Designing a minibinder against a HEAT repeat protein

A phenylalanine on a loop, with acidic residues on either side, is the landmark of this site. It belongs to the target, a HEAT repeat protein from Pseudomonadota, of which the sequence here may be a single domain. All structures and binding changes come from a prediction model and its scoring of the interface, not from experiments.

Target sequence: MNSSHDAALQKLLGEMAAAVACLDREAAEQVLESVQTVEPESVRVDVLNQLLLMTGHELHQKVAWEIQQLGSPSSVPFIRQVLERGFEPFDYTFSESGVIAKWFSHALAAINTPESIALIREFTRSEDKEVAEEMAYRLERLSL

Starting binder, 65 residues: QLKSEQELYDFLEDKGLSKAQKKAVMKELRKRARAEPDYDEDDENDYIEEFFNIEEIKEIIKELQ

Predicted starting complex, target first:
Amino acid sequence: MNSSHDAALQKLLGEMAAAVACLDREAAEQVLESVQTVEPESVRVDVLNQLLLMTGHELHQKVAWEIQQLGSPSSVPFIRQVLERGFEPFDYTFSESGVIAKWFSHALAAINTPESIALIREFTRSEDKEVAEEMAYRLERLSL
Amino acid sequence: QLKSEQELYDFLEDKGLSKAQKKAVMKELRKRARAEPDYDEDDENDYIEEFFNIEEIKEIIKELQ
Repeated sequence: MNSSHDAALQKLLGEMAAAVACLDREAAEQVLESVQTVEPESVRVDVLNQLLLMTGHELHQKVAWEIQQLGSPSSVPFIRQVLERGFEPFDYTFSESGVIAKWFSHALAAINTPESIALIREFTRSEDKEVAEEMAYRLERLSL
Repeated sequence: QLKSEQELYDFLEDKGLSKAQKKAVMKELRKRARAEPDYDEDDENDYIEEFFNIEEIKEIIKELQ
């Protein structure tokens, strides 16, 4: 099972990396679309978690949205890495950091585990005031 | 009408705007989207894309210059 799981994961990540290397936006979109129907769900989640950290495909908002829909606790460490490393990989969106933080506050709220809530709470103290404000707002919406 | 974020990013790239100008355009587009009466903060992740009107973007660019 884990060798089949790993093979499916590496195949899809390899397809995305190839699309990125070729600057082929249509191929990148097609790879992400194919991920949405992958079984089992655990493979789909693992691919999305890795795609969140991969640079160059320019599909990060949709990846974050898919993570939100799946609500898997396994995504929390990956979201943490993004929040810790900052949003420079998302500069292609030309968005303020509070806008980008909203992608992750929604995903963490949907996951709704002690670990995801703790992460929201931790980043209410972000040095980036826009990130801190979004996380504080999200806690308020959760009545925490 | 631009129907995707990638179309919007491509359009802004083609206009020769500085990074700061592109951010200002995005900020103004989001401000306008949030002012719409049907805006839902809790569904906002998909909402902004529905307001990517090329004529509106051109108006914003003109105001920045």

At the start, the binder's first helix sets Gln6 and Asp10 against target Arg25, and Tyr9 against target Tyr92 and Thr93. Its second helix runs past target Phe94 to Val99, and the following acidic loop meets target Lys102, Arg138 and Arg141. Every substitution is made in the binder, and each candidate is built on and compared with the current lead.

The first candidate changes Glu13 to Asn and is far superior by the score. In the first helix, the glutamate only grazes target Phe94, whereas asparagine rests against it, perhaps because a neutral amide is easier to bury beside a ring. The binder's loop also gains contacts with target Lys102 and His106. Asn13 is kept.

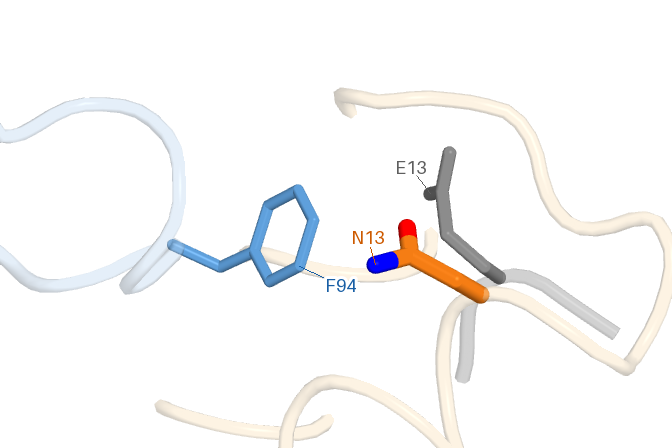
Glu13 to Asn beside target Phe94, with the old side chain gray, the new one orange and target residues blue. Throughout, dashed lines are the polar contacts of just the one model drawn; the description keeps to bonds found in a majority of the models.

Together, Tyr9 to Arg, Asp43 to Ala, Glu44 to Pro and Asn45 to Gln are predicted to boost binding. Arg9 retains the contacts with target Tyr92 and Thr93 and adds a hydrogen bond to the backbone of target Glu58. The three loop positions give up hydrogen bonds but still lie against target Trp65, Gln68 and His106, while binder Asp42 gains a salt bridge to target Lys102. The credit cannot be divided here, and all four carry forward.

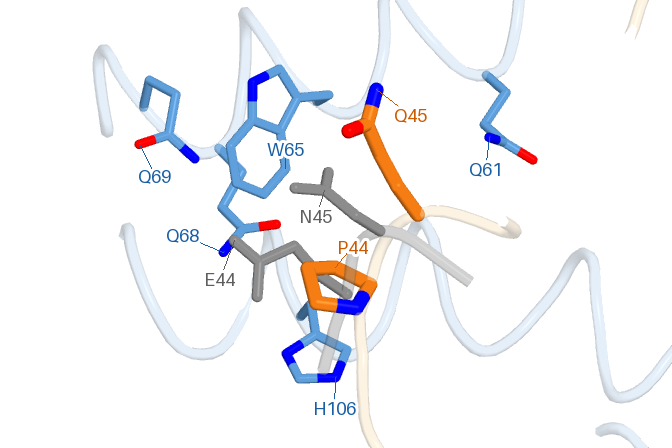
Glu44 to Pro and Asn45 to Gln, with target Gln61, Trp65, Gln68, Gln69 and His106.

Arg34 to Glu with Asp42 to Asn is inferior by the score. Position 34, in the second helix, has little contact to lose, but Asn42 forfeits salt bridges to target Lys102, Arg138 and Arg141. The missing charge is the likely cause, though the pairing leaves that open.

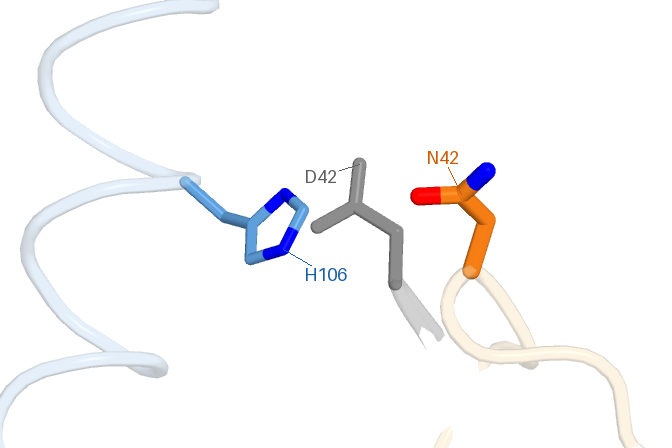
Asp42 to Asn near target His106, with the old binder superimposed on the new pose.

Gln1 to Met is predicted to diminish binding sharply. Neither terminal residue holds a contact with the target, so nothing local explains this. Farther away, binder Met26 leaves target Phe94 and binder Asp42 loses its bridge to target Lys102.

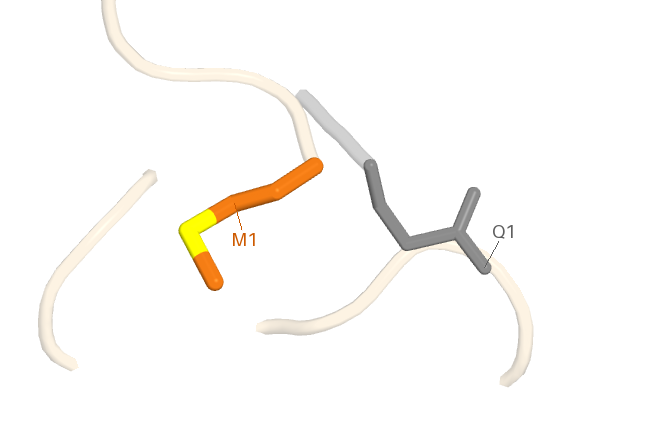
Gln1 to Met, with no target residue close enough to draw.

Changing Lys19 to Leu gives a candidate that is superior by the score. This second-helix position loses its salt bridge to target Asp91 but still touches that residue and now reaches target Phe94, as do binder Arg9 and Leu12. Enclosing the ring is probably worth more than the ion pair. This becomes the current lead.

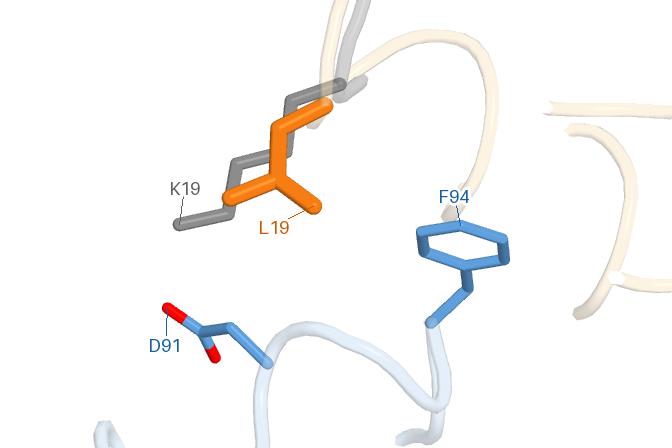
Lys19 to Leu, with target Asp91 and Phe94.

Gln6 to Arg, in the first helix, is inferior by the score. Arginine gains a salt bridge to target Glu29, but like glutamine it lies against target Arg25, where repulsion may cancel the benefit. Binder Asp42 also slips off target Tyr137.

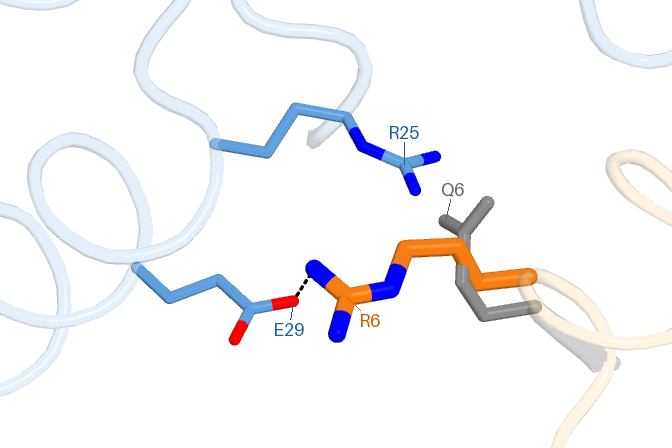
Gln6 to Arg, with target Arg25 and Glu29.

In the loop, Glu41 to Pro is predicted to diminish binding. The backbone hydrogen bond to target Lys102 survives and binder Gln45 gains contacts, but binder Asp42 loses interactions with target Lys102, His106 and Tyr137. Proline's rigid backbone may displace its neighbour.

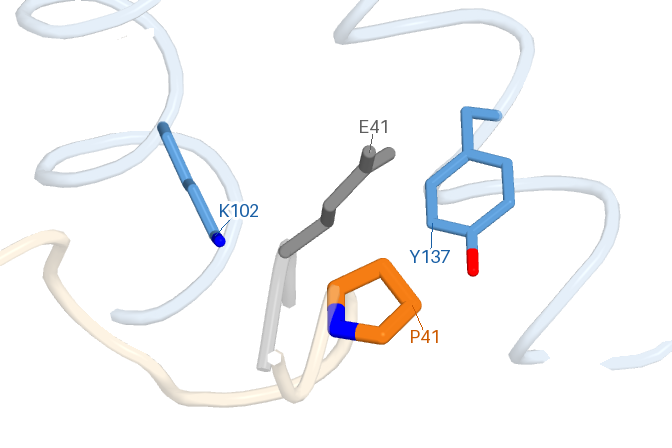
Glu41 to Pro, with target Lys102 and Tyr137.

Glu5 to Gln with Leu29 to Met is predicted to boost binding, and both join the current lead. Position 5, in the first helix, only brushes target Gln61 before and after, and position 29, in the second, has no lasting target contact. The contacts do not account for the gain.

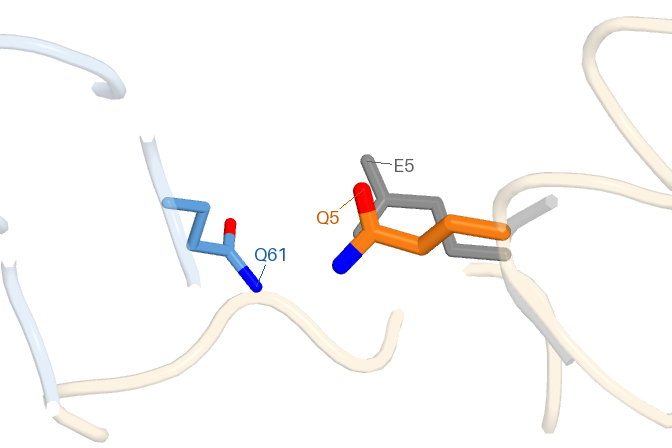
Glu5 to Gln beside target Gln61.

Gln6 to Arg, repeated on this new background, is level by the score and is not kept. Arginine now pairs with both Glu26 and Glu29 of the target, and the extra bridge may just offset its closeness to target Arg25.

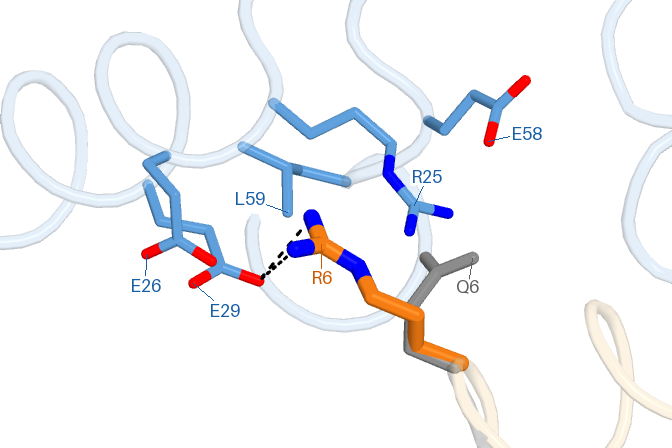
Gln6 to Arg, with target Arg25, Glu26, Glu29, Glu58 and Leu59.

Two second-helix substitutions, Lys22 to Arg and Arg30 to His, are jointly inferior by the score. Position 22 stays on target Phe94. Histidine still touches target Val99 but loses the hydrogen bond to target Ser95, plausibly for lack of reach, although either substitution could be responsible.

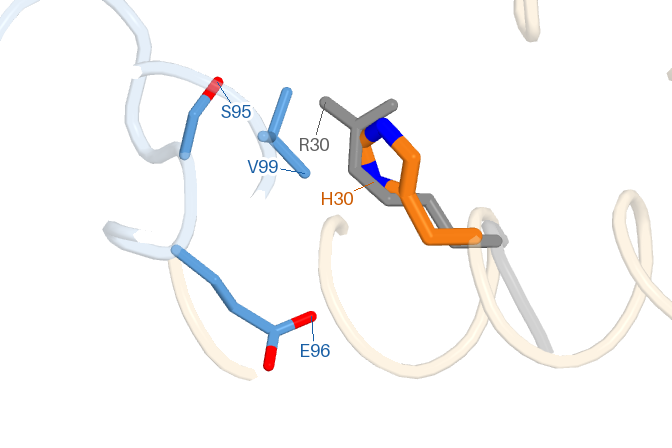
Arg30 to His, with target Ser95, Glu96 and Val99.

Arg30 to Glu alone is predicted to diminish binding greatly. Again the contact with target Val99 remains and the bond to target Ser95 goes, as does the bridge from binder Asp42 to target Lys102. A negative charge near target Glu96 probably adds to the cost.

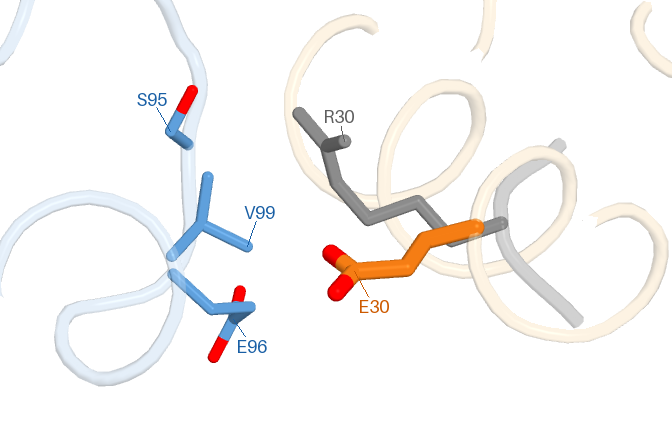
Arg30 to Glu, with target Ser95, Glu96 and Val99.

With Asp42 to Ala, the candidate is inferior by the score. All three salt bridges to the target's basic cluster vanish, and alanine makes no stable contact in their place. This isolates position 42 and supports the idea that its carboxylate anchors the loop.

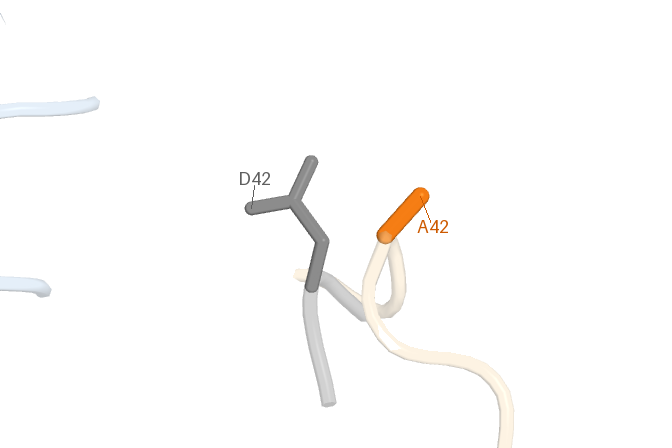
Asp42 to Ala, with the old binder superimposed on the new pose and no target residue near enough to draw.

Asp46 to Thr is predicted to diminish binding. The aspartate only skims target Gln61, Ser95 and Val99, and threonine loses even that. The effect may be indirect, through the loop's shape, since binder Asp42 parts from target Lys102 and Tyr137.

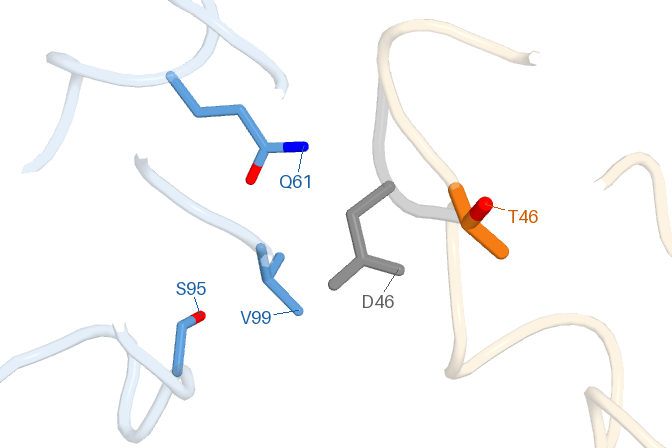
Asp46 to Thr, with target Gln61, Ser95 and Val99.

Reverting Arg9 to Tyr leaves predicted binding about the same, so arginine stays. Both large side chains cover target Tyr92, Thr93 and Phe94. This suggests that the earlier gain from four substitutions owes more to the loop, though the background has since changed.

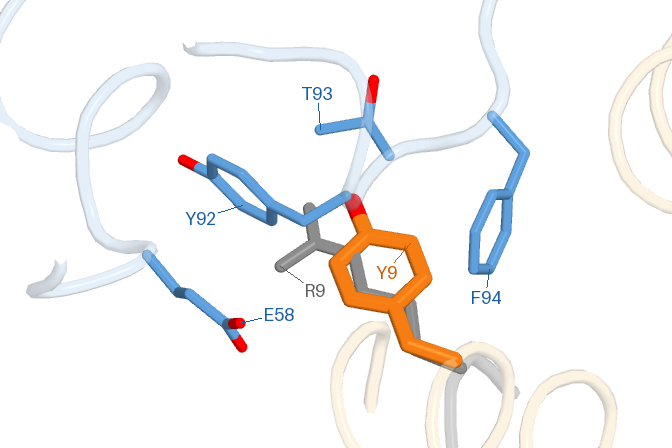
Arg9 to Tyr, with target Glu58, Tyr92, Thr93 and Phe94.

Gln45 to Phe roughly ties with the current lead by the score and is set aside. The ring extends the contact from target Trp65 to Gln61 and Trp103, but binder Asp42 loses its bridge to target Lys102, so the effects may cancel.

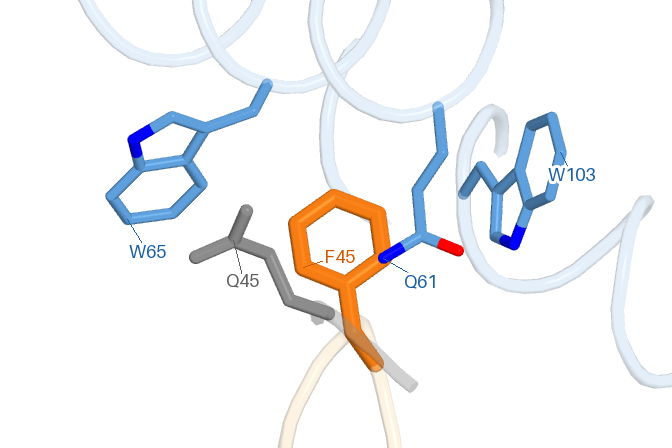
Gln45 to Phe, with target Gln61, Trp65 and Trp103.

Combining Lys23 to Arg with Glu41 to Ala is far inferior by the score. In the second helix, arginine keeps lysine's bridge to target Asp91 and its contact with target Phe94, while the Ala41 backbone bonds to target Lys102. Binder Leu19 loses touch with target Asp91, but that hardly explains so large a drop.

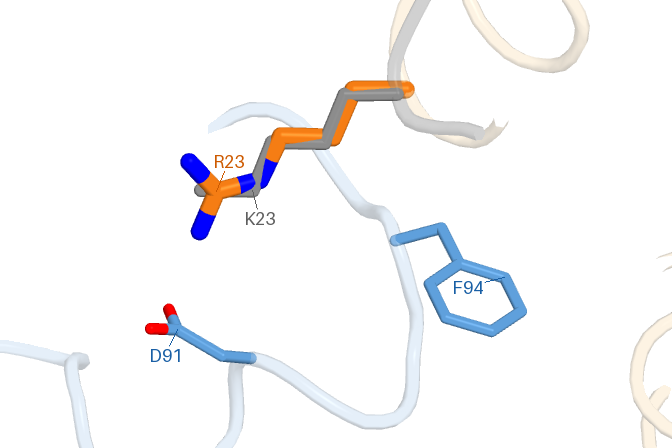
Lys23 to Arg, with target Asp91 and Phe94.

Arg34 to Met makes no clear difference to predicted binding and is not adopted. Only a glancing contact with target Glu96 is lost, and binder Arg30 now forms a salt bridge to that residue.

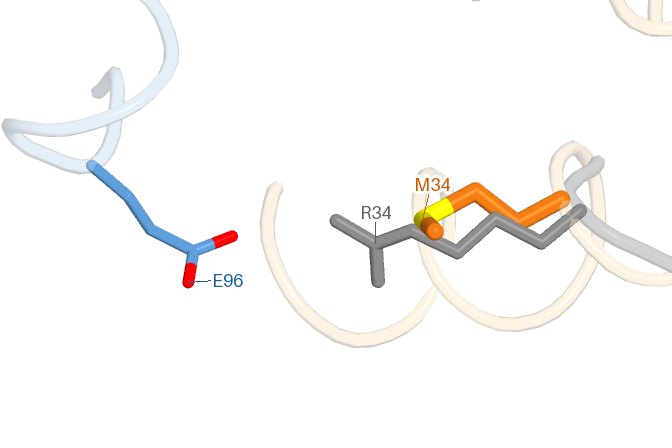
Arg34 to Met near target Glu96.

Lys23 to Phe is on a par with the current lead by the score, and lysine stays. Phenylalanine gives up the salt bridge to target Asp91 but spreads over target Asp91, Phe94 and Ser95, apparently an even trade.

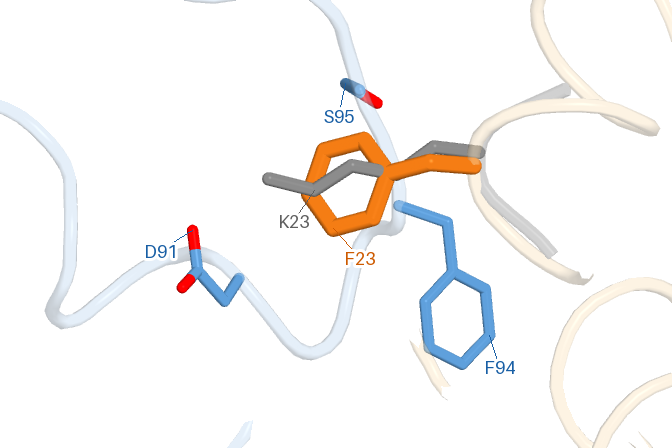
Lys23 to Phe, with target Asp91, Phe94 and Ser95.

Glu41 to Val leaves predicted binding essentially unchanged and is not kept. Either residue merely brushes target Lys102, and binder Asp42 holds its salt bridges, so the charge at position 41 seems dispensable.

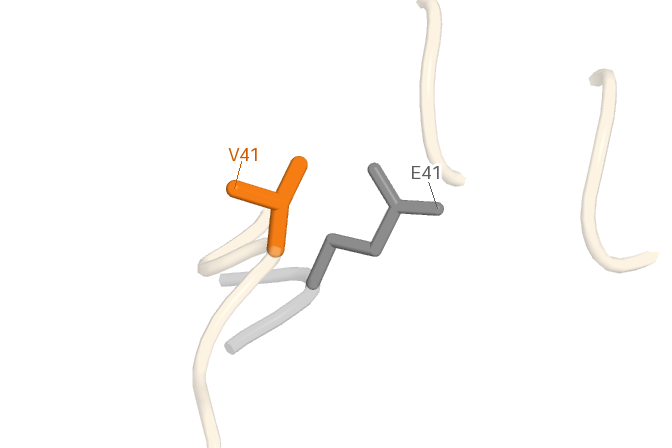
Glu41 to Val, with no target residue close enough to draw.

The best design overall is far superior to the start by the score, and its interface is predicted with confidence. It carries Glu5 to Gln, Tyr9 to Arg, Glu13 to Asn, Lys19 to Leu, Leu29 to Met, Asp43 to Ala, Glu44 to Pro and Asn45 to Gln.

Final binder: QLKSQQELRDFLNDKGLSLAQKKAVMKEMRKRARAEPDYDEDAPQDYIEEFFNIEEIKEIIKELQ

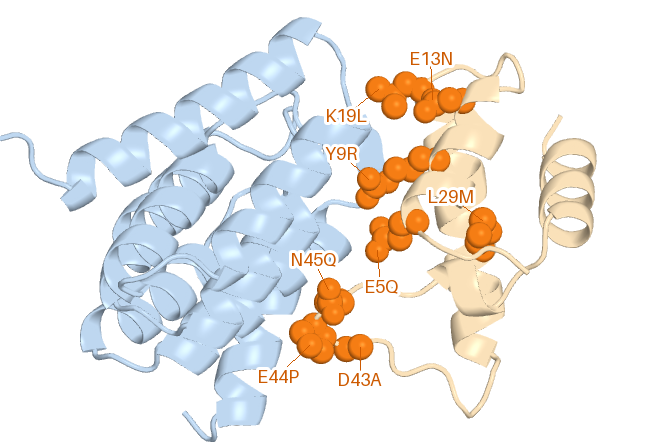
The final complex, with the target pale blue, the binder pale orange and side chains that differ from the start as orange spheres.

The predictions favor a binder that surrounds target Phe94 with both helices, through positions 9, 12, 13, 19, 22, 23 and 26. Neutral Asn13 and hydrophobic Leu19 are preferred to the charged originals, while position 9 accepts Arg or Tyr and position 23 Lys or Phe. Around that core, they favor Arg30 reaching target Ser95, and Asp42 facing target Lys102, Arg138 and Arg141. Binder Pro44 and Gln45 cover target Trp65, and binder Asp10, never varied, pairs with target Arg25.

The predictions argue against removing the charge at binder position 42, reversing it at 30, or using loop residues such as Pro41 and Thr46 that appear to unsettle Asp42. Arginine at position 6, beside target Arg25, brings no advantage. Even a position without target contacts can matter, as binder Met1 shows, so none should be assumed free to change.